The site on the endoribonuclease YbeY from Alphaproteobacteria poses a mixed chemical problem. A binder has to accommodate a histidine-lined cleft, a strand edge with exposed backbone, aromatic side chains and patches of both positive and negative charge.

The target sequence is: MSVEIDVIIDSNLWQALPQADAIVRRAIAAAAIHSGSSKGTPEVAIMLTDDADIRILNRQWRKIDKATNVLSFPATPMPGAPAESLGDIAIAFETLQREASDEGKPFENHLSHLAVHGFLHLVGYDHENDEDAEEMESLERKVLADLDIPDPYFP

The starting nanobody is: EVQLVESGGGLVQPGGSLRLSCAASGFKSEAPWMSWVRQAPGKGLEWVATIGEDGTDKDYVDSVKGRFTISRDNAKKSLYLQMNSLRAEDTAVYYCAAEKQDRSRGGDATFYRGQGTLVTVSS

Modelled complex:
């Protein structure tokens, strides 16, 4: 599908990666190509933020007072209506940095993976059980391969 | 497919009461947290209340404490908000939101929301 991508830089920590905007746009566009078709060009917002801001969201929405890597906020359209917005993704810089370092991954590759992961949630993929998780992860590998990024699940 | 459908909104006078309902479907397991959030005209989204999986762990924004009660019925996959002593500032579109459990690494979470139900508190 084709999507309108709105990137919001909501933390000055992202000055350390000036190309972050281009990276997430490329990643989401690639994920959209693999996600089938939709009527129109729905909008996706991605907020590049930090541990402090995402911790506030986590505390308010799930009563977990700690940071996490990515939060996804799918917008559920009315049945039978075309979607104008797919929803929102928020990614935390410091958690992303720690995970990339701990796993021996380039920061940019991990960023691309989280952006793809968040987008697939917006279009209805999940990992509530092993079968659904395998389906979602298989698609993530395919999208990341098109971006020349190694399989994040079997390094 | 996940769906959340809110109902029970309407026009009510200050001091009145309304009960909002949310029907959830497409979840394969109990949502760990469910929430009500609202958007007043011309303002951003405000968190209102959250309830845990077993219905006992509840929390509210200070402006509604003592007036609003969140509850859930897991057998009916439903979330409720009993709103008493309503005030003009409670006027908003109210959205039901639910966390869908995420089993991938990194501890990420996904929060689905419905289309909302309008509550208008006016004389």
């Amino acid at each position: 599908m084709s999507v309108e991508i709105d990137v919001i830089i909501d933390s000055n920590l992202w000055q350390a990666l000036p190309q972050a905007d281009a990276i997430v746009r490329r990643a989401i566009a690639a994920a959209a190509i693999h996600s089938g078709s939709s009527k129109g060009t729905p909008e996706v917002a991605i907020m590049l933020t930090d541990d402090a801001d995402i911790r506030i969201l986590n505390r308010q929405w799930r009563k977990i007072d700690k940071a996490t890597n990515v939060l996804s906020f799918p917008a559920t359209p009315m049945p039978g209506a075309p979607a104008e917005s797919l929803g929102d993704i928020a990614i935390a810089f410091e958690t992303l940095q720690r995970e990339a370092s701990d796993e021996g991954k380039p920061f940019e590759n991990h960023l691309s993976h989280l952006a793809v992961h968040g987008f697939l949630h917006l279009v209805g993929y999940d990992h509530e059980n092993d079968e659904d998780a395998e389906e979602m992860e298989s698609l993530e590998r395919k999208v990341l391969a098109d971006l020349d990024i190694p399989d994040p699940y079997f390094p | 497919e996940v769906q959340l459908v809110e109902s029970g909104g309407g026009l009510v006078q200050p001091g009145g009461s309304l009960r909002l309902s949310c029907a959830a479907s497409g979840f394969k397991s109990e949502a760990p947290w469910m929430s009500w959030v609202r958007q007043a005209p011309g303002k951003g989204l405000e968190w209102v209340a959250t309830i845990g999986e077993d219905g006992t762990d509840k929390d509210y924004v200070d402006s509604v404490k003592g007036r609003f009660t969140i509850s859930r019925d897991n057998a009916k996959k439903s979330l409720y908000l009993q709103m008493n002593s309503l005030r003009a500032e409670d006027t908003a579109v109210y959205y039901c939101a639910a966390e869908k459990q995420d089993r991938s690494r990194g501890g990420d979470a996904t929060f689905y929301r419905g289309q909302g139900t309008l509550v208008t508190v006016s004389s």

Numbering is sequential along each chain and follows no antibody scheme. All complexes are modelled, and all outcomes are predicted from them rather than measured. Each trial modifies the working design, meaning the best one so far.

## Trial 1: positions 102, 108 and 109

Given p.Asp102Leu + p.Asp108Ser + p.Ala109Ser, the model expects diminished binding. In the starting CDR3, Asp102 hydrogen-bonds to target His121 and His127, Asp108 to target His117, and Ala109 pairs its backbone with target Ser72. The variant cannot be placed reliably, so its contacts are unknown and no single substitution can be blamed.

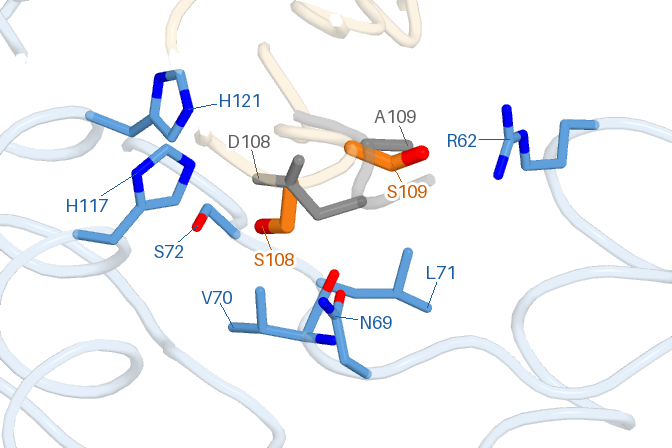
The substitutions p.Asp108Ser + p.Ala109Ser are overlaid on the earlier pose, with old side chains gray, new ones orange, and target residues including Arg62, Ser72 and His117 blue. The close-ups each come from a single predicted structure, whose polar contacts are dashed; the discussion ignores those that don't recur across predictions.

## Trial 2: position 106

Against the working design, p.Gly106Leu is predicted to bind more strongly. Glycine only grazes the target, whereas leucine rests against target His113 and His117 and makes a backbone hydrogen bond to target Asn69. The added side chain probably fills vacant space against the histidine rings. Binder Arg105 also gains a salt bridge to target Glu137. Leu106 is carried forward.

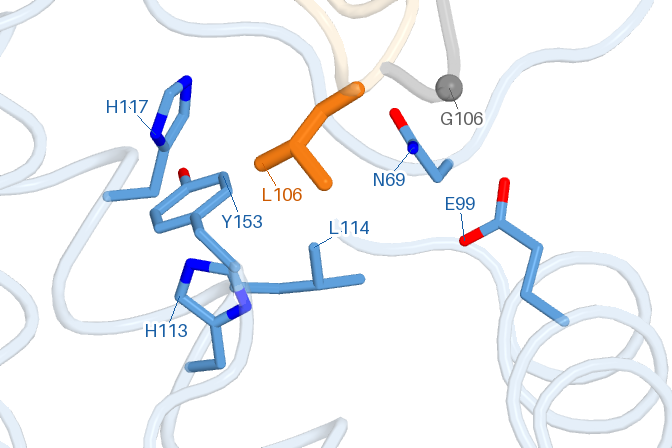
The p.Gly106Leu substitution is shown with target Asn69, His113, Leu114 and His117.

## Trial 3: position 110

Carrying p.Thr110Val, the binder is expected to bind much like the working design. Valine swaps a hydroxyl for a methyl at this CDR3 position, keeping contact with target Pro74 and His121 but losing Ser72. The hydroxyl seems dispensable, and the working design stays as it is.

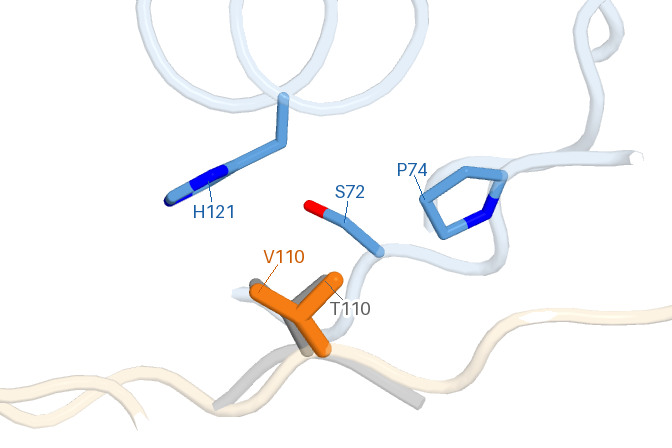
The p.Thr110Val substitution appears beside target Ser72, Pro74 and His121.

## Trial 4: position 101

Taken on its own, p.Gln101Ala appears binding-neutral in the model. This CDR3 glutamine only brushes target Glu128, and alanine is similarly peripheral, so there is probably little to lose. The substitution is not kept.

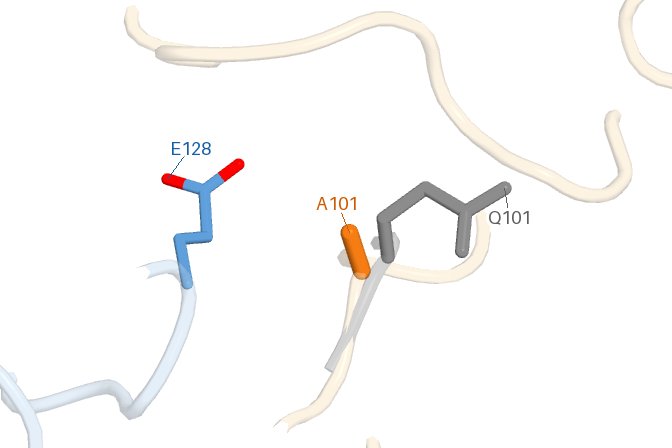
The p.Gln101Ala substitution is drawn with target Glu128.

## Trial 5: positions 102, 110 and 111

If p.Asp102Ser + p.Thr110Val + p.Phe111Leu is made, the binder is predicted to bind better. All three keep their partners: Ser102 hydrogen-bonds to target His127, Val110 lies against target Ser72, Pro74 and His121, and Leu111 meets target Trp61, Arg62 and Phe73. Elsewhere, binder Arg113 gains contact with target Trp61. The contacts do not reveal which substitution helps, and all three are carried forward.

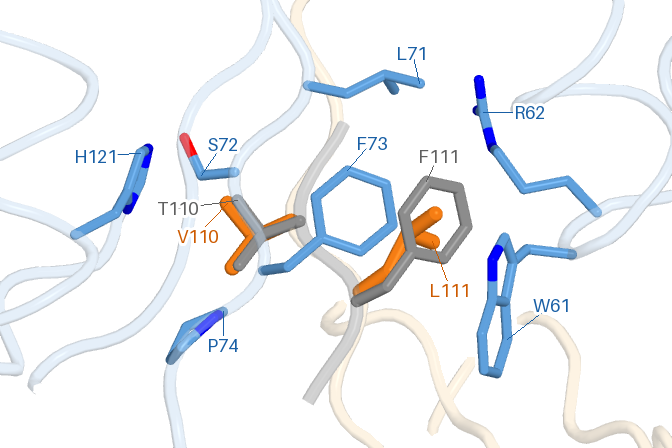
The substitutions p.Phe111Leu + p.Thr110Val are shown with target Trp61, Arg62, Phe73, Pro74 and His121.

## Trial 6: positions 28, 101 and 103

In the p.Lys28Leu + p.Gln101Asn + p.Arg103Leu variant, the modelled interaction is weakened. Lys28 in CDR1 touches target Glu128 and forms a salt bridge with target Asp132, while leucine finds no lasting partner. Binder Leu103 keeps the backbone pairing with target His127 but loses the packing against it and Asn129, and position 101 stays marginal. Removing positive charge beside an acidic loop is a plausible cause, though no substitution is isolated. The set is dropped.

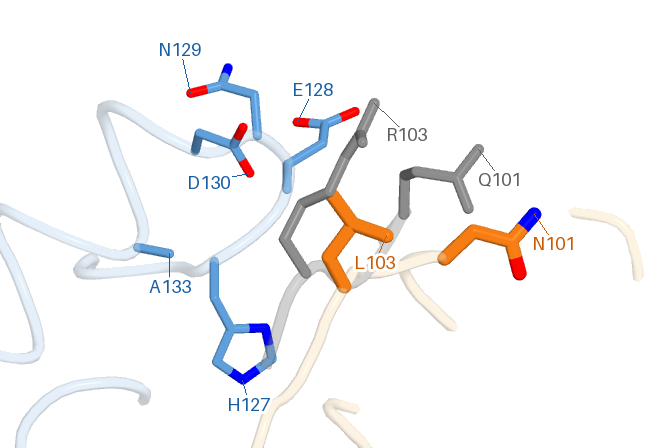
The substitutions p.Arg103Leu + p.Gln101Asn appear with target His127, Glu128, Asn129 and Asp130.

## Trial 7: position 105

Given p.Arg105Tyr, the model expects reduced binding. Tyrosine preserves this CDR3 position's contact with target Tyr153 but cannot replace the salt bridge to target Glu137. That attraction apparently outweighs any repulsion from nearby target Arg141, and arginine stays.

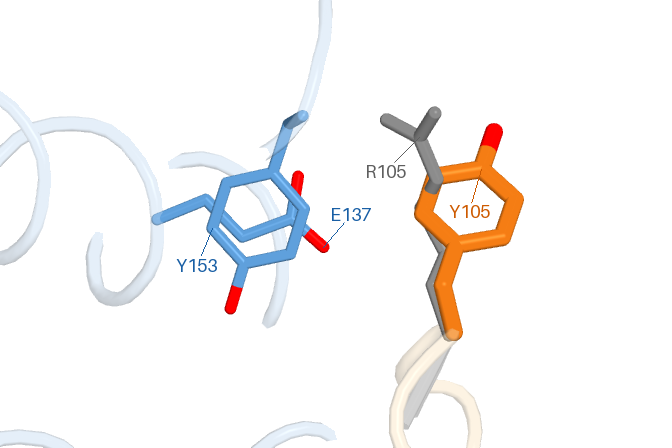
The p.Arg105Tyr substitution is drawn with target Glu137 and Tyr153.

## Trial 8: positions 28, 106 and 112

Compared with the working design, p.Lys28Gly + p.Leu106Val + p.Tyr112Val gives weaker predicted binding. Gly28 loses hold of target Glu128 and Asp132. Val106 keeps target His117 but trades His113 and Leu114 for Tyr153. Val112 scarcely reaches target Pro74, where tyrosine covers both Pro74 and Thr76. Any of these shortened side chains could be responsible, and none is kept.

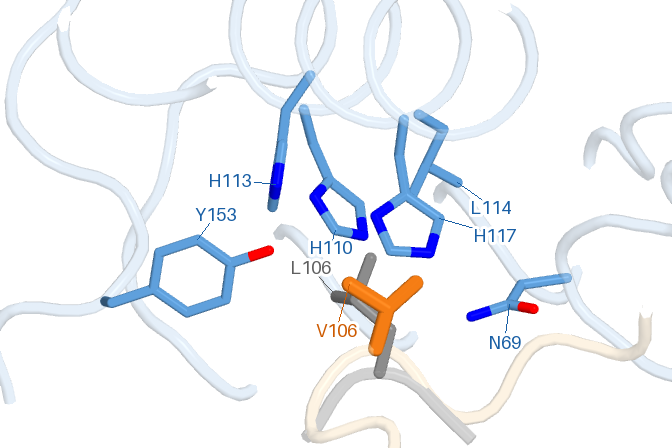
The p.Leu106Val substitution is shown among target Asn69, His113, Leu114, His117 and Tyr153.

## Trial 9: position 99

Carrying p.Glu99Arg, the binder is predicted to bind far worse. Glu99 in CDR3 lies against target Arg62 and forms a salt bridge with it, whereas arginine hardly makes contact. The reversal probably turns attraction into repulsion. Binder Asp59 also loses its salt bridge to target Lys63. Glutamate stays.

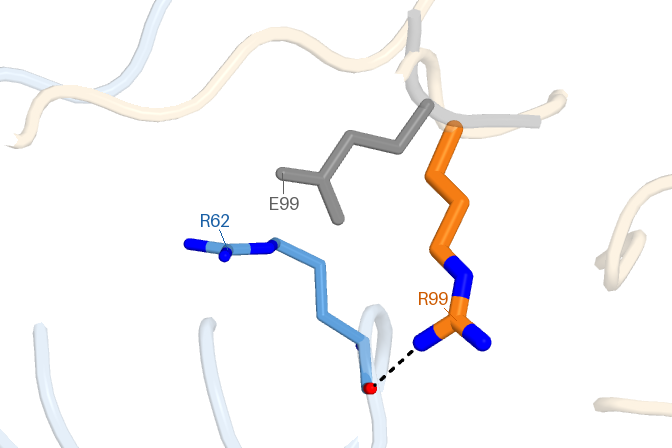
The p.Glu99Arg substitution appears with target Arg62.

## Trial 10: position 111

Taken on its own, p.Leu111Ile appears to favor binding in the model. Isoleucine retains the contacts with target Trp61, Arg62 and Phe73 and the backbone pairing with Ser72, and it also reaches target Leu71. Its beta-branched shape may both fit this patch better and suit an extended backbone. Ile111 joins the working design.

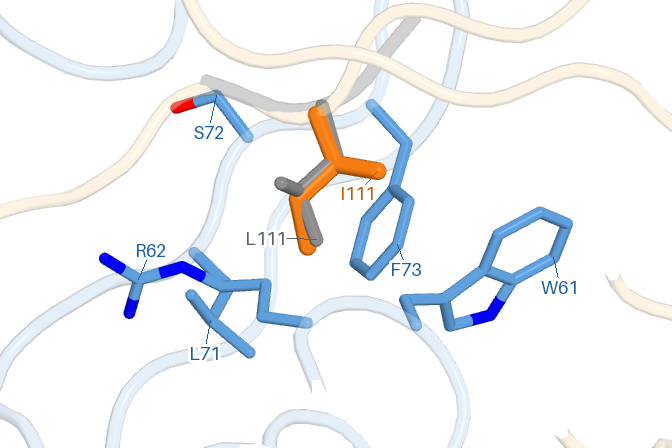
The p.Leu111Ile substitution is shown with target Trp61, Arg62, Leu71, Ser72 and Phe73.

## Trial 11: positions 28, 109 and 112

If p.Lys28Leu + p.Ala109Thr + p.Tyr112Leu is made, the binder is expected to bind far worse. Leu28 forfeits the salt bridge to target Asp132, and Leu112 only skims target Pro74. Thr109 keeps its backbone pairing and gains target Thr68 and Leu71, but both it and binder Ile111 lose target Arg62. The new contacts apparently fail to compensate, although the cost cannot be assigned to one position. The set is discarded.

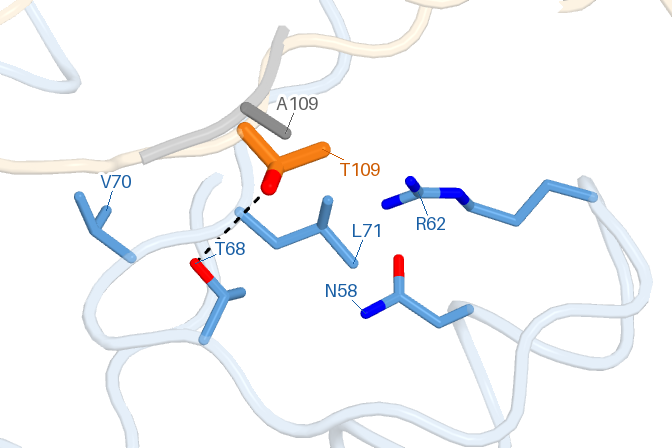
The p.Ala109Thr substitution is drawn with target Arg62, Thr68, Val70 and Leu71.

## Trial 12: position 111

In the p.Ile111Phe variant, the computed interaction is greatly weakened. Restoring the original phenylalanine keeps target Trp61, Arg62 and Phe73 but loses Leu71. Binder Leu45 also loses target Trp61, and binder Trp47 and Asp59 lose target Lys63. The bulky ring may disturb how the nanobody's body sits, which would fit the success of the Leu111-containing variant in trial 5. Isoleucine stays.

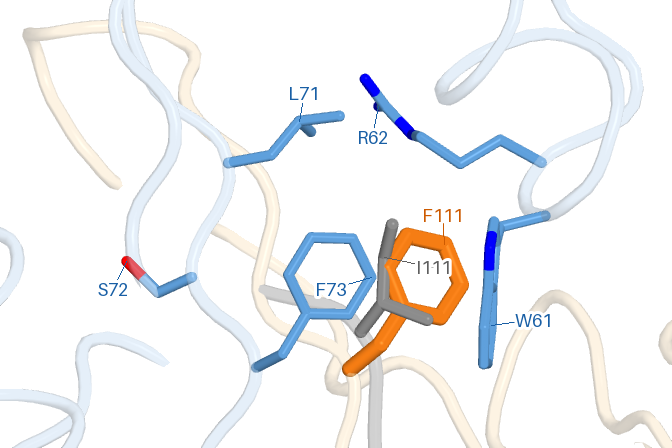
The p.Ile111Phe substitution appears among target Trp61, Arg62, Leu71, Ser72 and Phe73.

## Trial 13: position 104

Given p.Ser104Gln, the model expects poorer binding. Either CDR3 residue touches target His127, so the direct contact does not explain the result. Binder Arg105 loses target Tyr153 and binder Asp59 loses its salt bridge to target Lys63, perhaps because the longer side chain shifts the fit. Serine is retained.

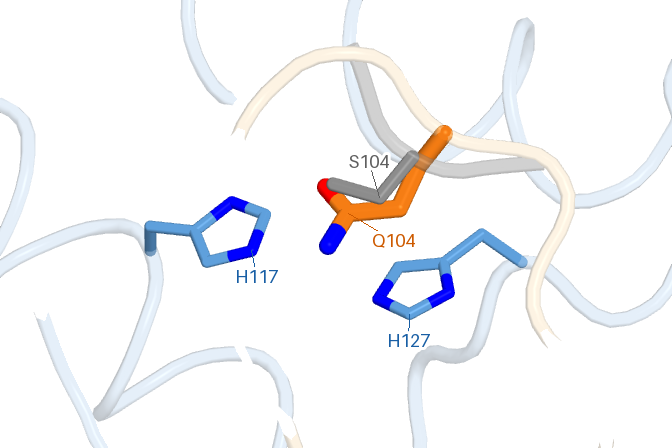
The p.Ser104Gln substitution is shown with target His117 and His127.

## Trial 14: position 100

Set against the working design, p.Lys100Val is predicted to bind more weakly. This CDR3 lysine forms salt bridges with target Asp126 and Glu128, while valine merely touches Glu128. Binder Lys28 picks up target Asp126, but apparently cannot make up for the missing charge. Lysine stays.

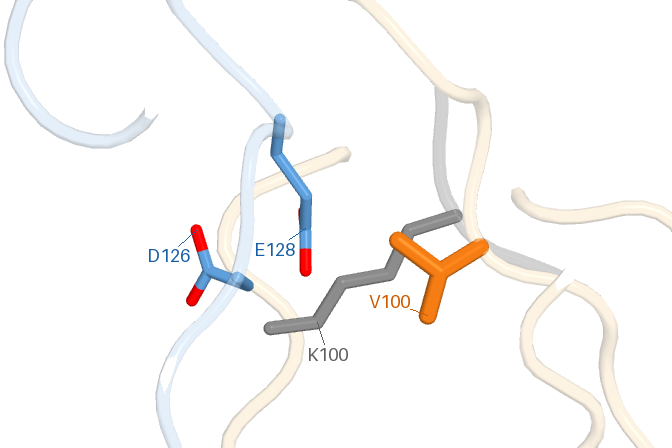
The p.Lys100Val substitution is drawn with target Asp126 and Glu128.

## Trial 15: positions 28, 97 and 108

Carrying p.Lys28Tyr + p.Ala97Leu + p.Asp108Gln, the binder is predicted to bind far worse. In the working design, Lys28 pairs with target Asp132, Ala97 sits against target Trp61, and Asp108 hydrogen-bonds to target His117 and His121. Crowding or lost polar contacts could be responsible, but the variant yields no trustworthy placement to check. It is not kept.

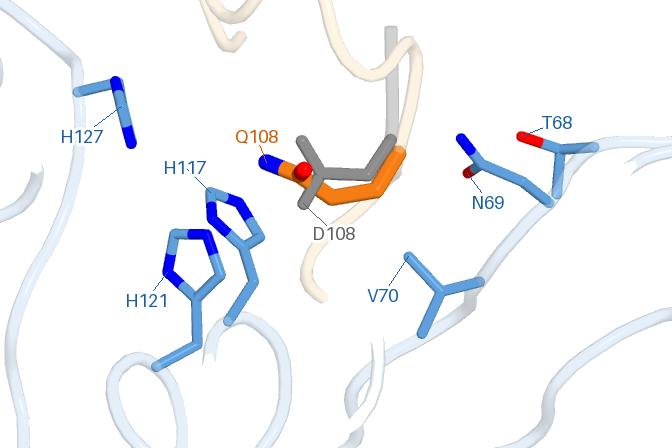
The p.Asp108Gln substitution appears with target Val70, His117, His121 and His127.

## The resulting design

The best design overall comes from trial 10: EVQLVESGGGLVQPGGSLRLSCAASGFKSEAPWMSWVRQAPGKGLEWVATIGEDGTDKDYVDSVKGRFTISRDNAKKSLYLQMNSLRAEDTAVYYCAAEKQSRSRLGDAVIYRGQGTLVTVSS

It differs from the start by p.Asp102Ser + p.Gly106Leu + p.Thr110Val + p.Phe111Ile. Its predicted binding is far better, with moderate confidence in the modelled interface.

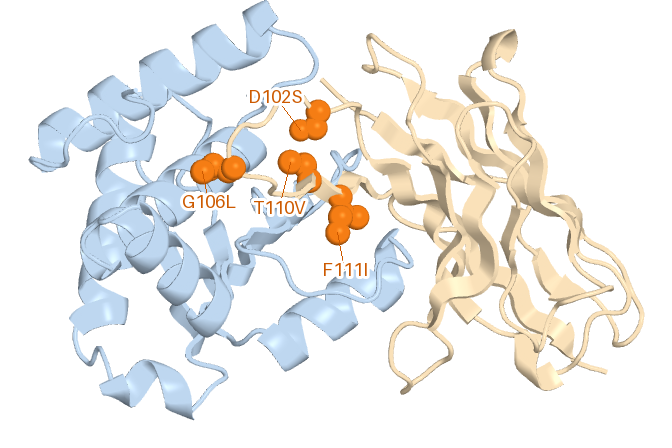
The final complex shows the target in pale blue and the binder in pale orange, with side chains that differ from the start as orange spheres.

The predictions favor a CDR3 whose backbone pairs with the target strand through positions 109 and 111, supported by aliphatic side chains. Leucine at 106 covers target His113 and His117, and isoleucine at 111 fits the patch around target Trp61, Leu71 and Phe73. Binder position 110 accepts threonine or valine, and 101 tolerates alanine.

They also favor matched charges: binder Glu99 against target Arg62, Lys100 against target Asp126 and Glu128, and Arg105 against target Glu137. Binder Lys28, Asp108 and Tyr112 look worth preserving, though that evidence comes only from combined substitutions. The changes to avoid, on these predictions, are phenylalanine at 111, glutamine in place of the small Ser104, loss of the positive charge at 100 or 105, and charge reversal at 99.